# Changing a Helical Binder Against an Archaeal PIN Domain Protein

The surface covered here is a mostly helical patch with a greasy, aromatic middle and a rim of charged and polar groups. It belongs to a PIN domain-containing protein from a Euryarchaeota archaeon. The binder is a minibinder of 63 residues whose third helix does most of the touching.

Structures and outcomes alike are computed, not measured: each effect comes from comparing how a structure prediction model scores the interfaces of two designs.

Target sequence: MPTKAVLDSNVFLFGFERPRSNSHRILEKLAAGELRGVVTDRIVREVIGYLRKYYGKDLAVQFRGYILSTCDLILEADLDVRSDLVFLVGEKDAGALAAARALGLARLVSTDRDFARAPERRTPREFLVELREKPAPSDE

Starting binder sequence: NEEEEFKKKLKKLLKEFAKLFGISFEEVREIVKKFIKGGVSEKKVINQIEFEILTLAAQKKKK

Folding the sequences together gives this model.
Amino acid sequence: MPTKAVLDSNVFLFGFERPRSNSHRILEKLAAGELRGVVTDRIVREVIGYLRKYYGKDLAVQFRGYILSTCDLILEADLDVRSDLVFLVGEKDAGALAAARALGLARLVSTDRDFARAPERRTPREFLVELREKPAPSDE
Amino acid sequence: NEEEEFKKKLKKLLKEFAKLFGISFEEVREIVKKFIKGGVSEKKVINQIEFEILTLAAQKKKK
């Protein structure tokens, strides 16, 4: 089984828009089957909503297929999103952290500083280093 | 045979993406060459090619 991690919406968006980024290298690993992602329904909505708005629905539909073929989907309604998680990372982000903990995953990948208080959080760069990959020069 | 079926799948996929996103044959060829240097194909190579085409389509829409 490949390495599995929760991937926040900004990993997909950075990776999609910036081909030289660390997030893009993560998306390449997803496409290659070297990594398996976990996403919540909120993460999917955020990514696809953004893509529909700025890139059109045909591209958004195709990228949704990429996400669903490379990632496991967890519905936030099926999670116990505890108030301590909301306090730790905020209401918007608590679902992703709850998904990581429910699945026993050590890693949640995000460029968002709101996750910095969670011990599971890795930047795309940190995550690639842990996978023993050469990171890009990019800051994220 | 499996190689011929892979090439058929790839050709069909690339025609669909070119039609949807206005990607030229030359652009598709360069992406394919990046992943099919050894001549042996797997299902995940198609997924990798799809992802690269989506990335290219995104860059074109920025313009």

At the start, the binder's F51 reaches furthest into the patch, touching the target's H24, L27, E28, A31 and Y66. Beside it, L54 meets Q62 and F63, while A58 meets F16 and Y55. From helix 1, F17 and F21 lean on the target's Q62, and F21 also touches D58 and L59. Each variant below is compared with the parent, meaning the best design so far.

## 1. V40K/K44D/K62R

True or false: with V40K/K44D/K62R, the binder no longer binds the target as well as the parent.

Result: False; it is predicted to bind far better, and it becomes the new parent. In the loop before helix 3, V40 has no steady contact, whereas K40 forms a salt bridge with the target's E34. D44 still rests on A32, as K44 does. Near the binder's C-terminus, R62 keeps the hydrogen bond to the backbone of E17 and adds contact with Y55. The new pairing of opposite charges probably helps, but the three changes are not separated.

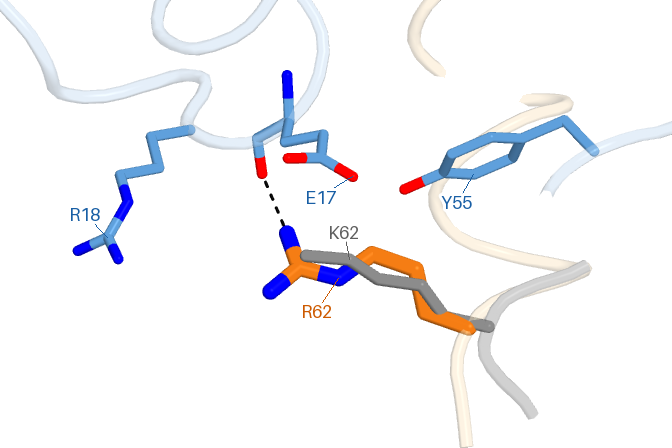
Close-up of K62R near the target's E17, R18 and Y55, with the old side chain in gray, the new one in orange and target residues in blue. These views use one predicted model apiece and draw its polar contacts as dashes; the text counts only contacts that most of the models share.

## 2. F21S/N47M/A57M

Does F21S/N47M/A57M disrupt the binder's association with the target?

Result: Yes, association is predicted to be severely disrupted, so the parent stays. In the parent, F21 lies against the target's D58, L59 and Q62; N47, on helix 3, touches A31 and hydrogen-bonds to S69; A57 only grazes L59. The variant's placement is too uncertain to read new contacts. Serine is small and polar, so it probably cannot replace the broad greasy face of F21, though the trio leaves the blame shared.

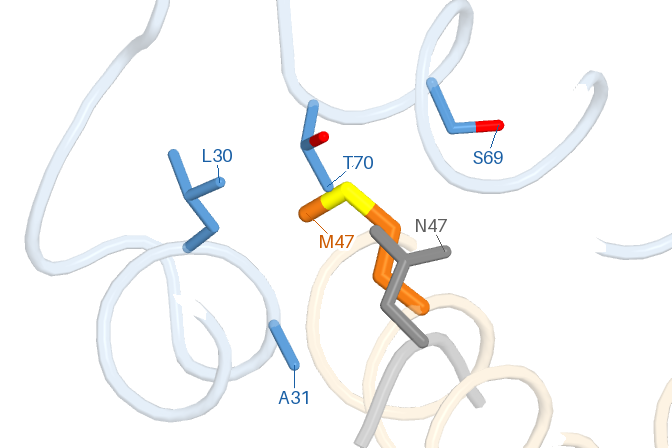
Close-up of N47M near the target's L30, A31, S69 and T70.

## 3. K43I/L54D

Comment on whether K43I/L54D favours or disfavours binding to the target.

Result: It is predicted to disfavour binding strongly, and the parent is kept. Both residues are on helix 3. K43 sits near the target's R36, a like charge, while L54 rests on Q62 and F63. The model gives no trustworthy placement for the variant. A likely reason is that aspartate brings a negative charge to a spot where leucine meets an aromatic ring, but K43I changes at the same time.

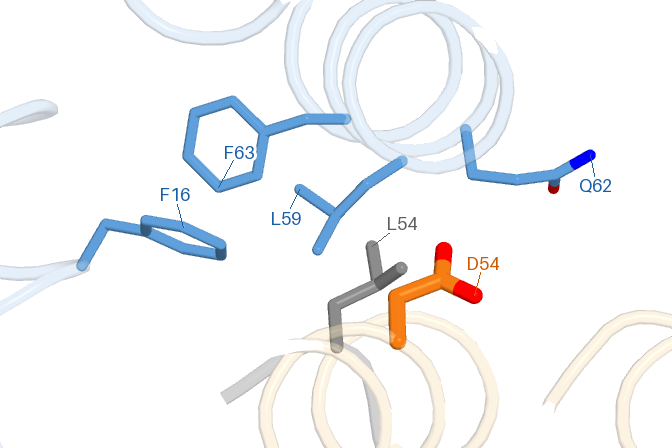
Close-up of L54D, laid onto the earlier design's pose, near the target's F16, L59, Q62 and F63.

## 4. F17S

Identify the impact of F17S on the binding strength of this binder.

Result: Predicted binding strength is about unchanged, and the parent stays. On helix 1, F17 touches only the target's Q62, and S17 has no steady contact at all. Elsewhere, F51 loses F63 and R62 loses Y55. Since a large aromatic can become a small polar residue at so little cost, F17 probably contributes little.

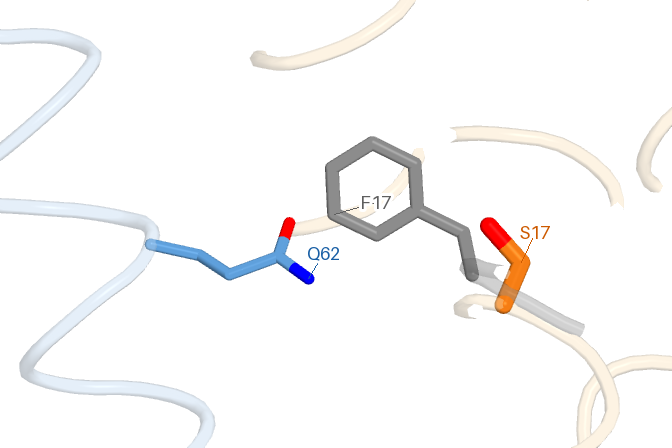
Close-up of F17S near the target's Q62.

## 5. D44S/R62Y

I would be grateful to learn whether the D44S/R62Y variant is expected to keep, gain or lose binding to the target.

Result: It is likely to lose binding, so the parent is retained. S44 exchanges D44's contact with the target's A32 for a hydrogen bond to that residue's backbone. Y62 still lies against Y55 but no longer hydrogen-bonds to the backbone of E17. That lost bond, along with arginine's positive charge, may explain the drop, although the pair does not show which change matters more.

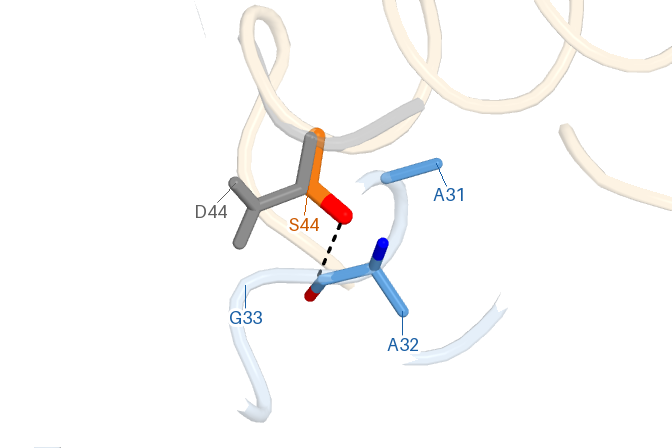
Close-up of D44S near the target's A31, A32 and G33.

## 6. A58L

What is the expected affinity change for the A58L variant?

Result: An increase is predicted, and the variant becomes the parent. On helix 3, A58 touches the target's F16 and Y55; L58 keeps both and adds E17 and F63. Around it, N47 gains T70 but loses its hydrogen bond to S69, E50 gains Y66, and F51 swaps F63 for F16. With only one change made, the likely reason is simple: a larger greasy side chain covers more of this aromatic surface.

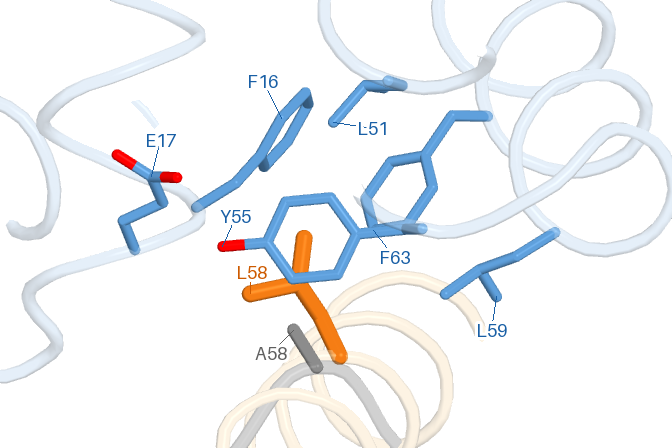
Close-up of A58L near the target's F16, E17, L51, Y55, L59 and F63.

## 7. N47F/E50Y/T55A

True or false: with N47F/E50Y/T55A, the binder no longer binds the target as well as the parent.

Result: True; it is predicted to bind far less well, and the parent stays. Locally, much looks richer: F47 adds the target's Y66 and S69 to A31 and T70, and Y50 hydrogen-bonds to Q62. But A55 only grazes its neighbours, where T55 rests on H24. Further off, K40 loses its salt bridge with E34 and D44 leaves A32. The bulkier side chains may cost more elsewhere than they gain, though the trio cannot be untangled.

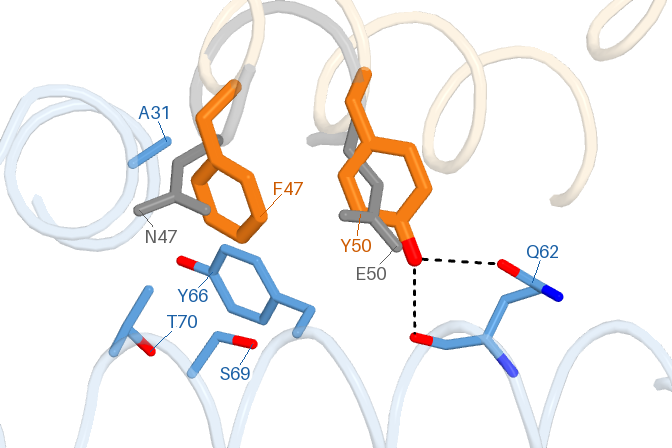
Close-up of N47F and E50Y near the target's A31, Q62, Y66, S69 and T70.

## 8. E42H

Does E42H disrupt the binder's association with the target?

Result: No, association is predicted to be essentially unaffected, and the parent is kept. Residue 42 is at the start of helix 3, and neither glutamate nor histidine makes steady contact with the target. Swapping a negative side chain for an aromatic one probably matters little where nothing lies opposite.

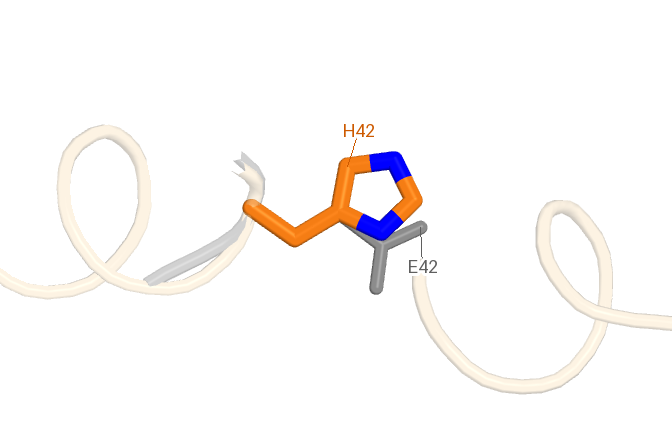
Close-up of E42H, with no target residue close enough to be drawn.

## 9. F51Y/L58Y

Comment on whether F51Y/L58Y favours or disfavours binding to the target.

Result: It is predicted to disfavour binding strongly, so the parent stays. Y51 gains a hydrogen bond to the target's H24 and contact with F63, but gives up F16, E28 and A31. Y58 keeps F16, E17 and Y55 but loses F63. Nearby, E50 and L54 both leave Y66. Tyrosine's polar hydroxyl may suit this greasy centre poorly, and both positions change at once.

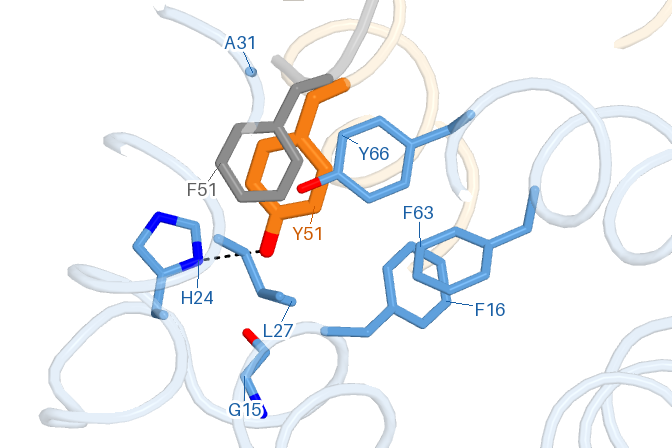
Close-up of F51Y near the target's G15, F16, H24, L27, A31, F63 and Y66.

## 10. N47S/E50R/L58Q

Identify the impact of N47S/E50R/L58Q on the binding strength of this binder.

Result: Predicted binding strength falls sharply, and the parent remains. In the parent, N47 touches the target's A31 and T70, E50 touches Y66, and L58 covers F16, E17, Y55 and F63. The variant has no reliable modelled placement, so its own contacts stay unknown. Polar glutamine is probably a poor stand-in for leucine among those aromatic rings, but three changes share the result.

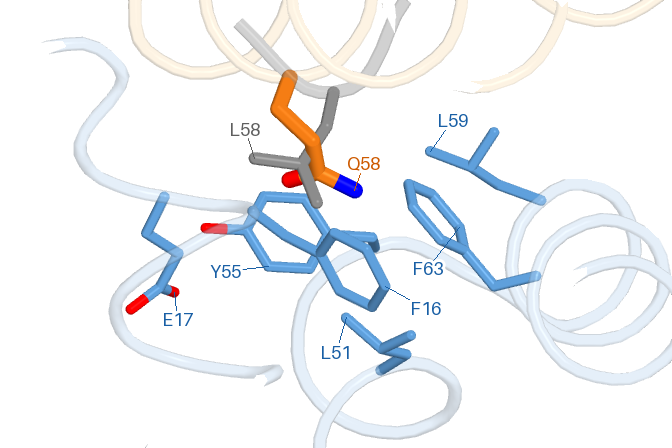
Close-up of L58Q, laid onto the earlier design's pose, near the target's F16, E17, L51, Y55, L59 and F63.

## 11. N47H/E52Q

I would be grateful to learn whether the N47H/E52Q variant is expected to keep, gain or lose binding to the target.

Result: It is likely to keep it, at about the same strength, and the parent is not replaced. H47 holds on to the target's A31 and T70. E52 sits near E28, a like charge; neutral Q52 only grazes E28 and H24. K40 loses a hydrogen bond to the backbone of A32. Easing the repulsion might be expected to help, but any such benefit is small or offset.

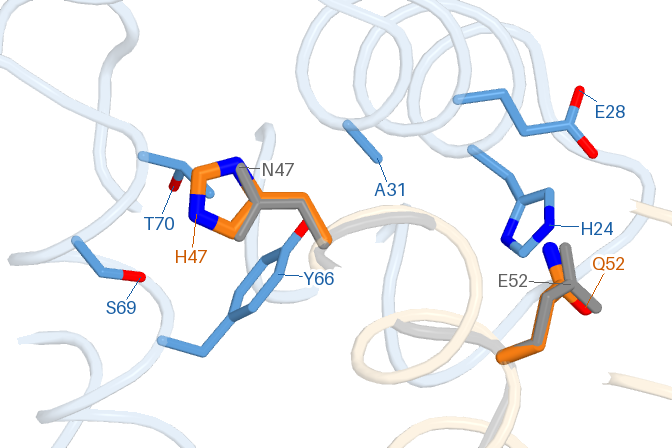
Close-up of N47H and E52Q near the target's H24, E28, A31, Y66, S69 and T70.

## 12. L54I

What is the expected affinity change for the L54I variant?

Result: A decrease is predicted, so the parent is kept. I54 still meets the target's Q62 and F63 and gains F16, but loses Y66, which E50 leaves as well. New hydrogen bonds, from N47 to S69 and from K61 to the backbone of Y55, do not make up the difference. Isoleucine is as greasy as leucine, so the likely issue is its branched shape.

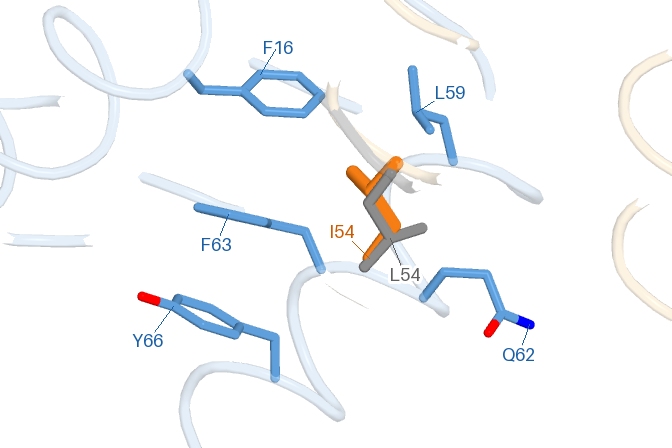
Close-up of L54I near the target's F16, L59, Q62, F63 and Y66.

## 13. V32A/V45I

True or false: with V32A/V45I, the binder no longer binds the target as well as the parent.

Result: False; it is predicted to bind better, and it becomes the new parent. Neither residue 32, on helix 2, nor residue 45, on helix 3, makes steady contact with the target before or after. Elsewhere, L20 gains Q62 and L58 gains L59, while F17 leaves Q62. These small shifts do not fully explain the gain; the resized side chains may act through the binder's own packing.

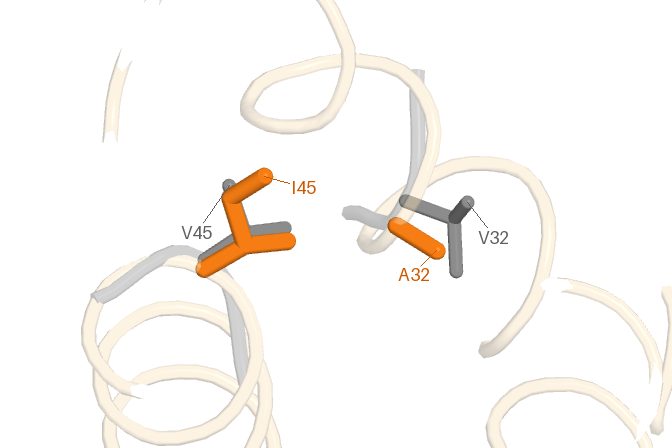
Close-up of V32A and V45I, with no target residue close enough to be drawn.

## 14. D44L/Q48I

Does D44L/Q48I disrupt the binder's association with the target?

Result: Yes, association is predicted to be strongly disrupted, and the parent stays. Yet L44 still touches the target's A32, and I48 still touches A31 and A32. The losses lie elsewhere: L20 leaves Q62, and K40 and K43 lose hydrogen bonds to the backbones of A32 and S69. Two polar side chains have become greasy, which may matter, but the contacts do not account for so large a drop.

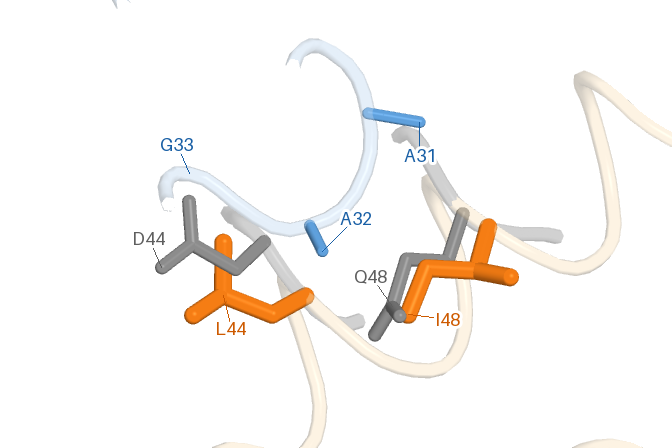
Close-up of D44L and Q48I near the target's A31, A32 and G33.

## 15. D44L/E50K

Comment on whether D44L/E50K favours or disfavours binding to the target.

Result: It is predicted to do neither to any real extent, and the parent is retained. L44 keeps the target's A32 and adds G33, while K50 loses E50's contact with Y66. K43 again loses its hydrogen bond to the backbone of S69, but F17 regains Q62 and F21 gains D58. D44L is tolerated in this company, so suspicion in the previous variant shifts towards Q48I, without proof.

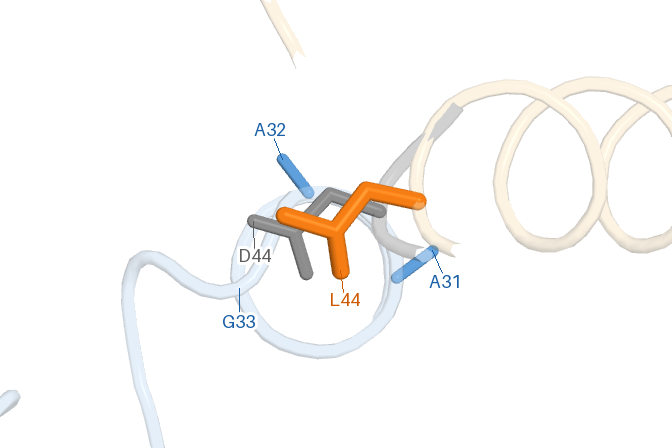
Close-up of D44L near the target's A31, A32 and G33.

## 16. E50H

Identify the impact of E50H on the binding strength of this binder.

Result: Predicted binding strength is about unchanged, so the parent stays. H50 trades contact with the target's Y66 for a hydrogen bond to Q62. T55 gains P19, while L54 leaves Y66 and Q59 loses a hydrogen bond to the backbone of F16. The gains and losses probably cancel out.

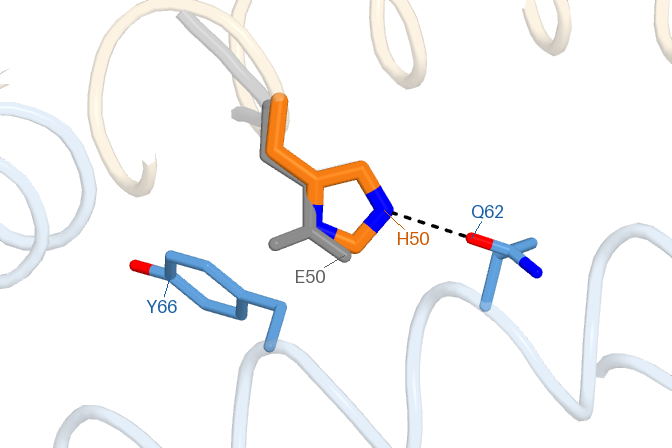
Close-up of E50H near the target's Q62 and Y66.

## 17. F17L/N47T

I would be grateful to learn whether the F17L/N47T variant is expected to keep, gain or lose binding to the target.

Result: It is likely to gain binding, and it replaces the parent. L17 grazes the target's Q62 just as F17 does. T47 keeps A31 but gives up T70 and the hydrogen bond to S69. Meanwhile L20 and F21 gain D58, and F51 gains F63, though E50 and L54 leave Y66. The changed sites themselves gain nothing, so the benefit may come from these neighbours; the contacts do not settle it.

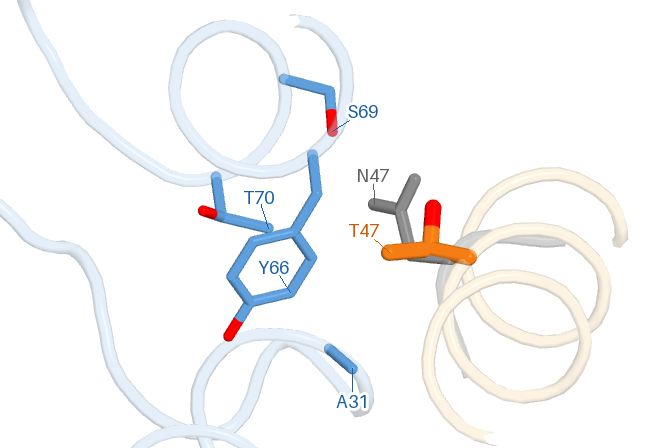
Close-up of N47T near the target's A31, Y66, S69 and T70.

## The design that results

This last variant is the best overall, predicted to bind far better than the starting design. It carries V32A, V40K, K44D, V45I, N47T, A58L, K62R and F17L.

Final binder sequence: NEEEEFKKKLKKLLKELAKLFGISFEEVREIAKKFIKGGKSEKDIITQIEFEILTLALQKKRK

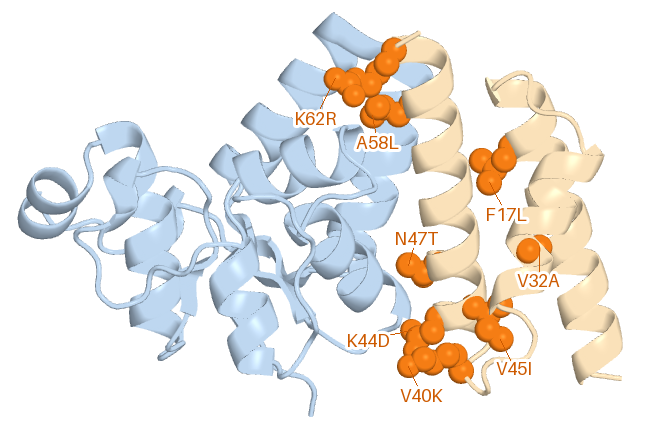
The whole final complex, with the target in pale blue, the binder in pale orange and the side chains that differ from the start as orange spheres.

## What this target wants from a binder

The predictions favor a greasy ridge along helix 3, set against the target's F16, L27, Y55, F63 and Y66. Position 58 wants leucine: alanine is clearly weaker on its own, and tyrosine and glutamine appear only in variants that fall sharply. Position 54 also wants leucine, since isoleucine alone costs binding and aspartate features in a failing pair. Position 51 seems to want phenylalanine, though tyrosine was tried only alongside L58Y. On helix 1, F21 looks worth keeping, on the evidence of one failing trio.

Around this ridge, polar and charged groups fit better. Lysine at 40 can pair with the target's E34, and arginine at 62 can reach both Y55 and the backbone of E17; both arrived in a group, so their separate worth is unknown. Glutamine at 48 is the safer choice over isoleucine.

Other places are forgiving. Positions 17 and 42 accept quite different side chains, position 50 accepts histidine and, beside D44L, lysine, and position 47 accepts histidine or threonine in pairs. What the predictions advise against is placing charge or extra polarity in the greasy centre, or judging a change by its local contacts alone.